Mutating a minibinder against an Acinetobacter DUF6966 protein

The target is a DUF6966 domain-containing protein from Acinetobacter.

Target sequence: MENESLESIIEKLIALFEEFDLKNWEKAYSDMLLCLKEDPEYAKYQLRINFGGMGSFNDLILHRDGVPLIEENDYLNELRKQLYAYLT

Starting minibinder: SDDDDKGARAYLAVVSEDDKDKPLFGASGRALVNPKKGKAKAELKRNRTMDEVYAEGEYDPKKDTAKITKLEIYDEDYDEKKTVKINVISLLNN

Co-folded model of the target and the binder:
């Protein structure tokens, strides 16, 4: 089991979104990171619904110049798994 | 037909041609690549739904990628006009 905090996981996800210029995802997760201090149950609920249907966070694949990446997506998958464990 | 096939890992991103930054679905799994024949085949599964996705393509050993020539997806909401290429990036360490 990883010992990272929820805040650290979200910060790492935001950094990935910035690196790949995913501005909508970056803003959404940044907003929830700020919200986590004031209303943690609301922030966790909003993050949890991102693991939903078509076009959700689960469908996000990192790619550059039309080419999906391996190591970067492995890292994203690890962060997604860690995040989901906190939200359930 | 011999020992030239090599195992690899693969990720697929399907995005709308109208909105390149919006994913329609993502999948990952295993592929077999043949550098001499320039071919790749991949058996993939979507995250969380585990829907099966099968792909074949023309493999470029210099870039370790494959351009999709065949894509079979079980998803009734999928619009075939919104296809993107599958990528076969690396060989597996065994």
């Amino acid at each position: 089991m990883e010992n990272e905090s929820l805040e650290s996981i979200i910060e790492k996800l935001i950094a990935l979104f910035e690196e790949f210029d995913l501005k909508n995802w970056e803003k959404a997760y940044s907003d929830m990171l700020l919200c986590l201090k004031e209303d943690p149950e609301y922030a966790k609920y909003q993050l949890r619904i991102n693991f939903g249907g078509m076009g959700s966070f689960n469908d996000l694949i990192l790619h550059r110049d039309g080419v999906p990446l391996i190591e970067e997506n492995d890292y994203l998958n690890e962060l997604r798994k860690q995040l989901y464990a906190y939200l359930t | 037909s011999d020992d030239d096939d090599k195992g690899a890992r693969a990720y697929l991103a399907v995005v709308s041609e109208d909105d390149k930054d919006k994913p329609l679905f993502g999948a990952s799994g295993r592929a077999l690549v043949n550098p001499k024949k320039g071919k790749a085949k991949a058996e993939l599964k979507r995250n969380r739904t585990m829907d099966e996705v099968y792909a074949e393509g023309e493999y470029d050993p210099k870039k370790d990628t494959a351009k999709i020539t065949k894509l079979e997806i079980y998803d009734e909401d999928y619009d075939e006009k919104k296809t993107v290429k599958i990528n076969v990036i690396s060989l597996l360490n065994n």

Every structure and binding effect described here is computed rather than measured.

The first variant is D75A, in a binder loop where the aspartate only grazes the target's M54. With D75A, the predicted association with the target improves, and this variant becomes the running best. The alanine makes no lasting contact, but the binder's L24 and D77 gain hydrogen bonds to the target backbone at G55 and M54. Removing a negative charge may help this loop settle against an acidic target.

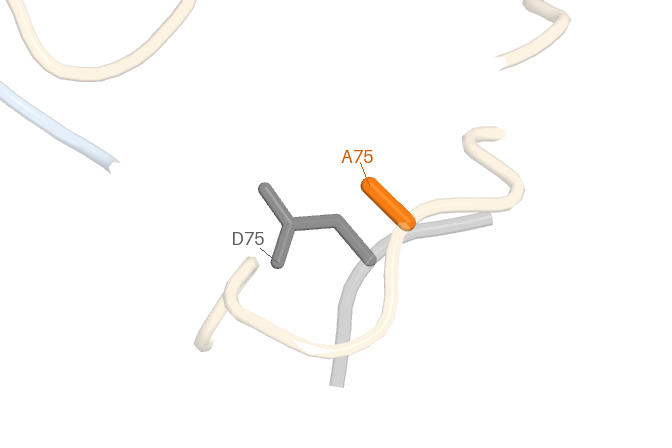
D75A with the old binder laid onto the new pose, old side chain gray and new one orange; target residues, blue in these close-ups, are too distant to appear. Each close-up shows one of several predicted models, with close polar atoms joined by dashes; the text counts only contacts that most of the models share.

V88F enlarges a binder strand residue that rests on the target's V67. The variant is expected to keep the affinity of the running best, and is not adopted. The phenylalanine leaves V67 and only brushes the target's P68, so the extra bulk apparently finds little to cover.

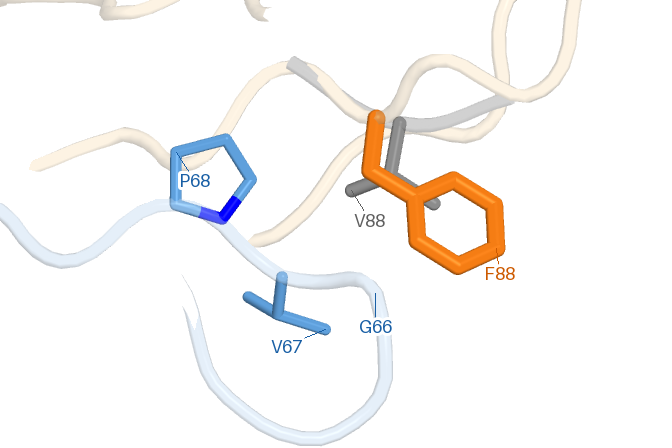
V88F beside the target's G66, V67 and P68.

Y11L/A27G changes two binder strands. Y11 lies against the target's I61, I70 and N73 and hydrogen-bonds to its N73, D74 and N77, while A27 just reaches I61. The running best is predicted to remain much the better binder, and the variant has no reliable placement on the target. Leucine lacks both the ring and the hydroxyl of tyrosine, a likely cause, though glycine could also loosen its strand.

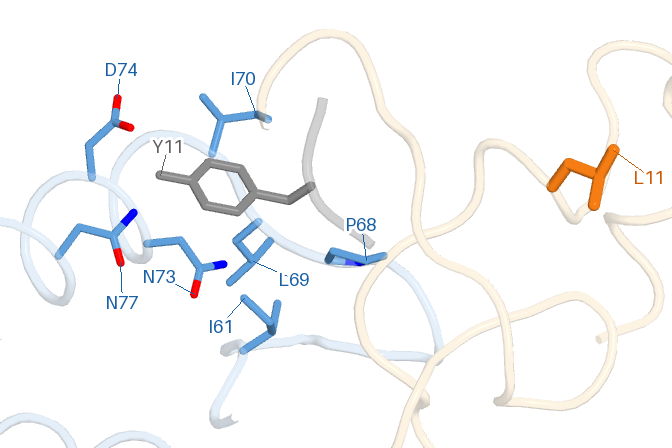
Y11L laid onto the earlier design's pose, with the target's I61, I70, N73, D74 and N77.

In A13V/S90I, the binder's A13 sits on the target's I61, and its S90 lies against the target's P68 and hydrogen-bonds to that backbone. This variant is one to drop, as it is modelled to bind worse. V13 additionally reaches the target's H63 and P68, but I90 loses the hydrogen bond and most of its contact. Either crowding at 13 or the missing hydroxyl at 90 could be responsible.

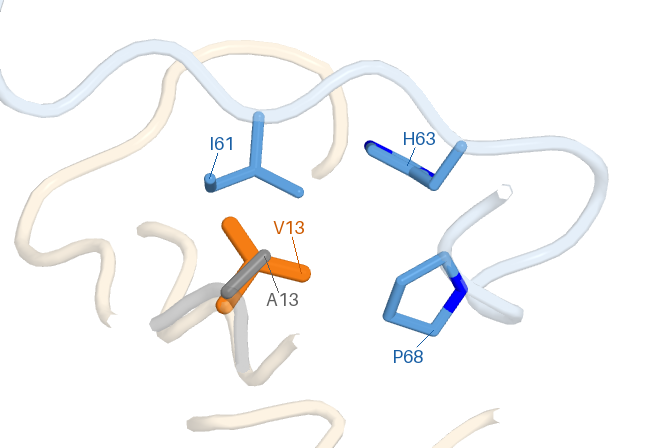
A13V with the target's I61, H63 and P68.

V15Q/D77F replaces a binder strand valine that skims the target's H63 and a loop aspartate bonded to the target's M54 backbone. The takeaway is that predicted binding deteriorates. Q15 lies more fully on H63, but F77 cannot make the side-chain hydrogen bond, and the binder's K20 and R48 lose contacts with the target's H63 and F51. These losses may outweigh the new packing.

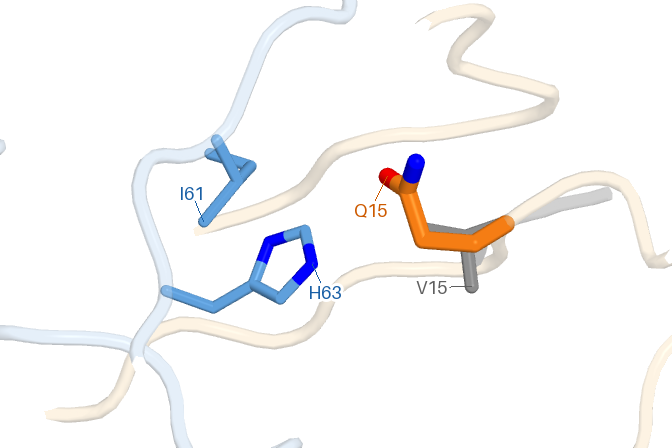
V15Q with the target's I61 and H63.

F25A/V84A trims two binder residues: F25, on a strand, scarcely meets the target's D59, and V84, in a loop, has no persistent contact. The pair leaves the binder stronger in the prediction and is carried forward. Neither alanine adds a contact. Elsewhere, the binder's P23 and Y78 settle on the target's G55 and M54, while some hydrogen bonds disappear. The contacts offer no clear explanation.

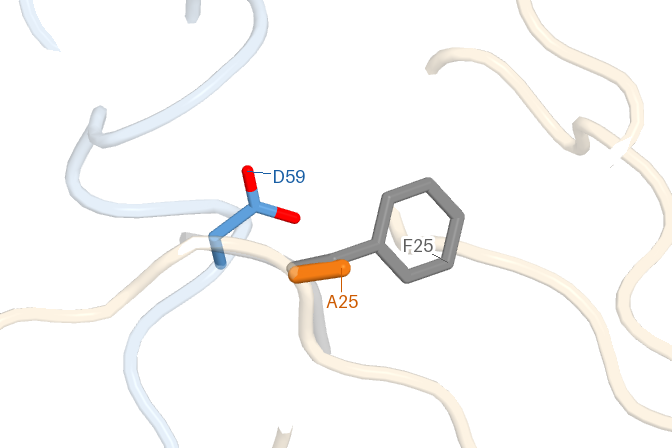
F25A near the target's D59.

A13L/L92V alters two binder strand positions, A13 on the target's I61 and L92, which has no stable contact in this pose. With these mutations, the modelled association deteriorates sharply, so they are discarded. L13 extends to the target's H63 and V92 meets its I70, but the binder's P23 comes away from the target's G55 and D59. Both variants that enlarge A13 fare worse, suggesting limited room, although each carries a second mutation.

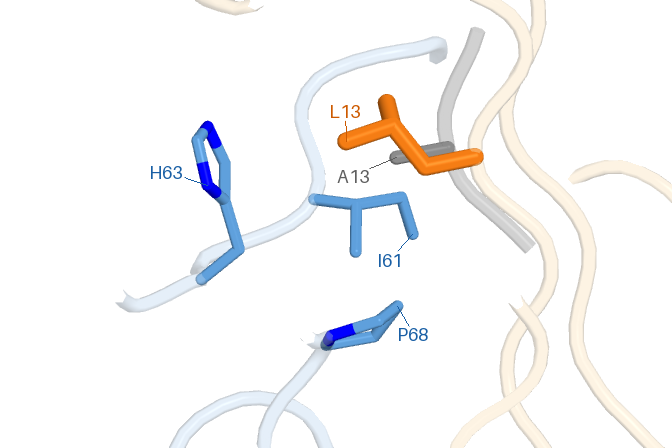
A13L with the target's I61, H63 and P68.

A25L/K85F revisits binder position 25, where alanine lightly touches the target's D59, and replaces a loop lysine with no regular contact. The variant is predicted to gain affinity and becomes the running best. L25 still only grazes D59 and F85 has no regular contact either, but the binder's G26 gains a backbone-to-backbone hydrogen bond with D59. Leucine suits strands better than alanine and may steady this one, though neither mutation is tested alone.

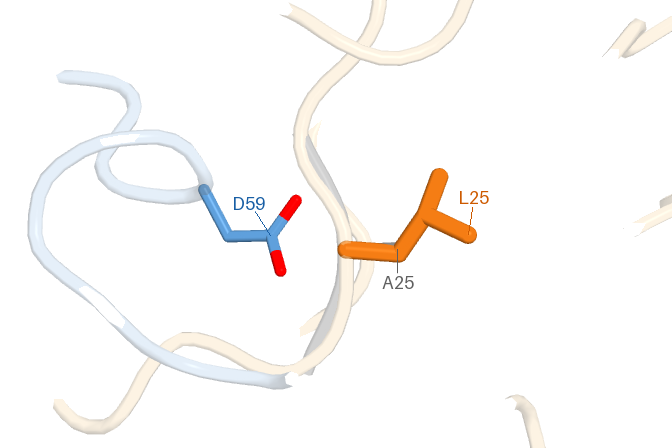
A25L near the target's D59.

A27V adds bulk to a binder strand residue at the fringe of the target's I61. In the prediction, the running best stays far ahead of this variant. Valine touches I61 no more than alanine does, and the binder's R48 loses its packing on the target's N58. These small contact changes do not account for so large a drop.

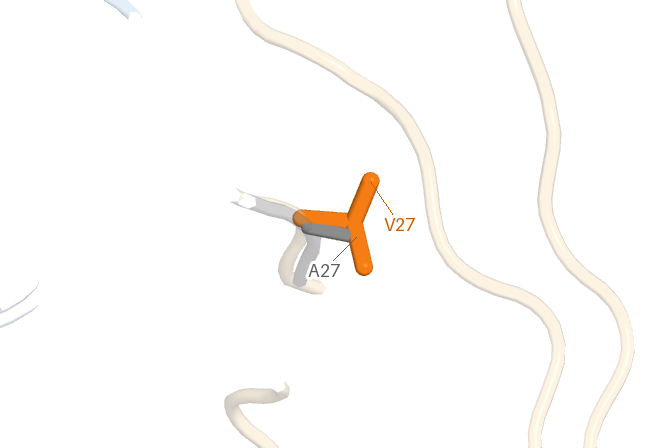
A27V, with no target residue near enough to be drawn.

T65I replaces a binder strand threonine that leans on the target's V67. It is one to drop, with far worse computed binding and no dependable pose. Isoleucine might seem a natural partner for valine, but it is larger than threonine and lacks the hydroxyl. Either difference could matter, to the interface or to the binder's own fold.

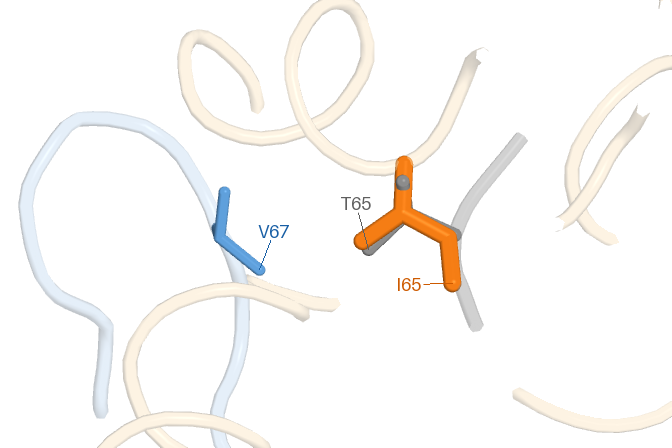
T65I laid onto the earlier design's pose, with the target's V67.

R46F changes the binder strand arginine that forms a salt bridge with the target's D59. Here the takeaway is a steep decline in predicted binding. The phenylalanine finds no lasting partner, the binder's G26 loses a hydrogen bond to D59, and its R48 shifts from the target's N58 and Y84 toward G53 and M54. The charge pair probably holds this whole region in register.

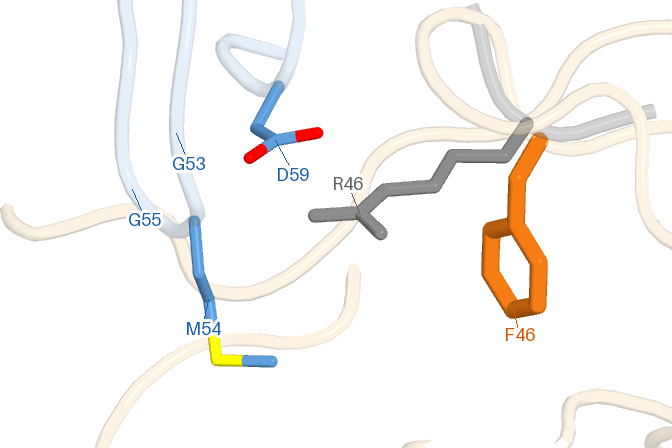
R46F with the target's G53, M54, G55 and D59.

R9G/R48V replaces two binder arginines. R9, on a strand, forms a salt bridge with the target's D74. R48, in a loop, lies along the target's F51, N58 and Y84 and hydrogen-bonds to Y84. The pair leaves a much weaker binder in the model. G9 loses the salt bridge, and V48 keeps N58 and Y84 but loses F51 and the hydrogen bond. Both long, charged side chains plausibly matter.

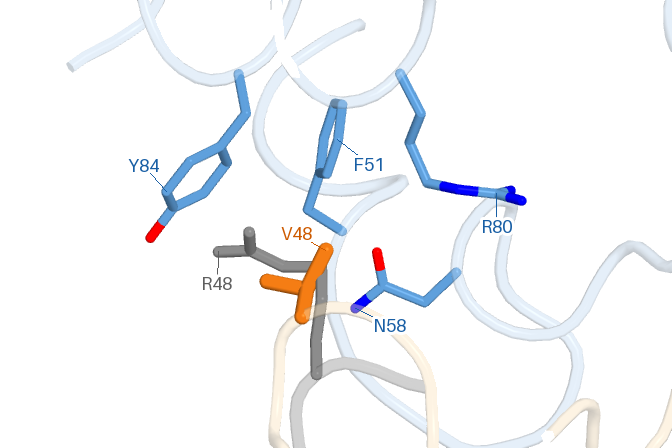
R48V with the target's F51, N58, R80 and Y84.

R48N/D77E changes that same loop arginine, along with the binder's D77, now only loosely touching the target's G53 and M54. With this pair, the predicted association deteriorates, and the running best stands. N48 hydrogen-bonds to the target's N58 but no longer reaches F51 or Y84, while E77 packs against M54 and bonds to its backbone. As with valine, a short side chain at 48 seems unable to span the patch.

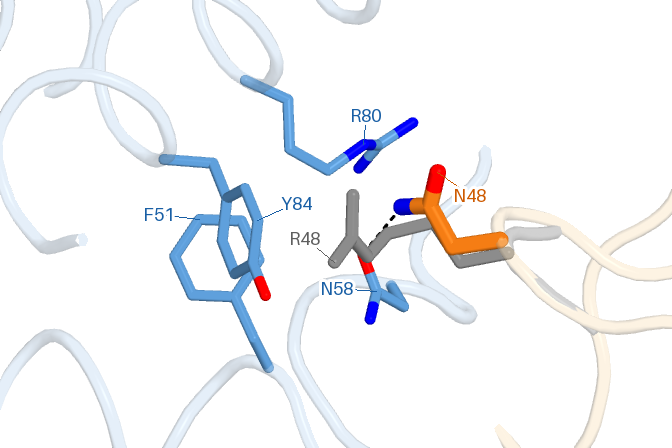
R48N with the target's F51, N58, R80 and Y84.

In G26N/V88N, the binder's G26 hydrogen-bonds through its backbone to the target's D59, and V88 rests on the target's V67. The variant is expected to lose affinity and is set aside. N26 contacts the target's D59, L60 and I61 and bonds to the L60 backbone, but the original bonds to D59 vanish, and N88 leaves V67. A side chain at 26 may obstruct the close backbone approach, and polar asparagine is a poor match for V67.

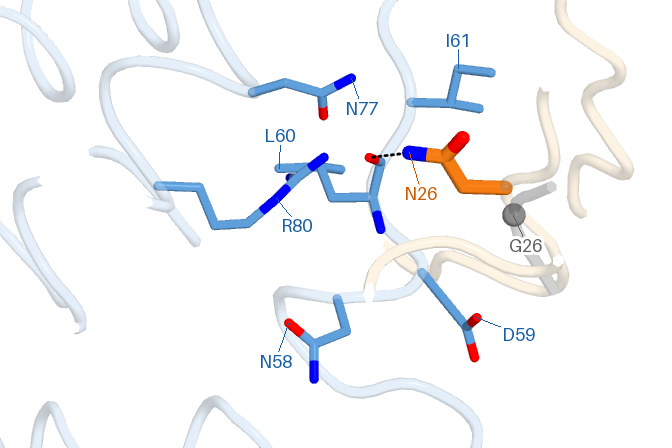
G26N with the target's N58, D59, L60, I61, N77 and R80.

R9H/I86S changes the binder arginine paired with the target's D74 and a loop isoleucine lying on the target's H63 and G66. The running best is again predicted to be the better binder. H9 only skims the target's I70 and D74, and S86 has no sustained contact. Histidine is shorter than arginine and mostly uncharged, and serine offers little nonpolar surface, so both may contribute.

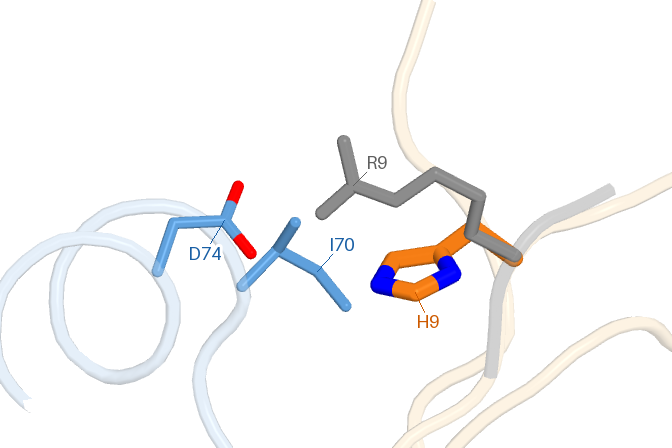
R9H with the target's I70 and D74.

L24N/R46Q replaces a binder strand leucine in faint contact with the target's M54, G55 and D59, together with the arginine bridging to D59. This variant is dropped: its predicted binding is far worse and its pose uncertain. Glutamine can hydrogen-bond but has no charge. Together with R46F, this points to the lost salt bridge, although N24 may add to the damage.

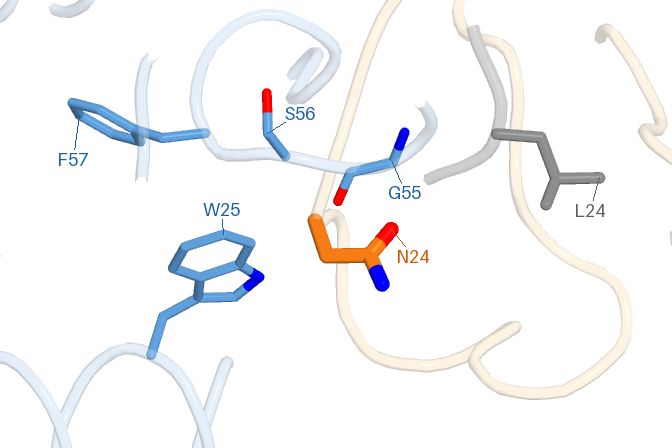
L24N laid onto the earlier design's pose, with the target's W25, G55, S56 and F57.

The overall best design carries F25L/D75A/V84A/K85F. It is predicted to bind far better than the start, with a confidently modelled interface.

Final minibinder: SDDDDKGARAYLAVVSEDDKDKPLLGASGRALVNPKKGKAKAELKRNRTMDEVYAEGEYDPKKDTAKITKLEIYAEDYDEKKTAFINVISLLNN

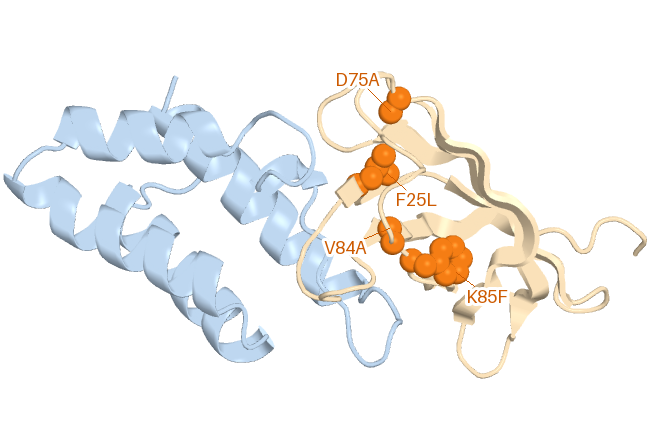
The final complex, target pale blue and binder pale orange, with side chains that differ from the start as orange spheres.

The predictions favor a binder that meets this target's acidic residues with arginines, R46 at D59 and R9 at D74. They favor the binder's Y11, a ring with a hydroxyl, across the target's I61, I70, N73, D74 and N77, and the long R48 across its F51, N58 and Y84. The binder's G26 appears to need to stay small so its backbone can bond to the target's D59. Along the target's H63 to P68 loop, the favored binder residues are T65 and S90, both small and polar, and the nonpolar I86 and V88. Support is firmest for R46 and T65, each mutated alone.

The predictions discourage removing those arginines, replacing A27 or enlarging A13 in the binder, and show that extra contacts need not mean a better design. The retained mutations all lie where the binder touches the target lightly or not at all, so the favored approach is to preserve the central contacts and adjust the residues around them.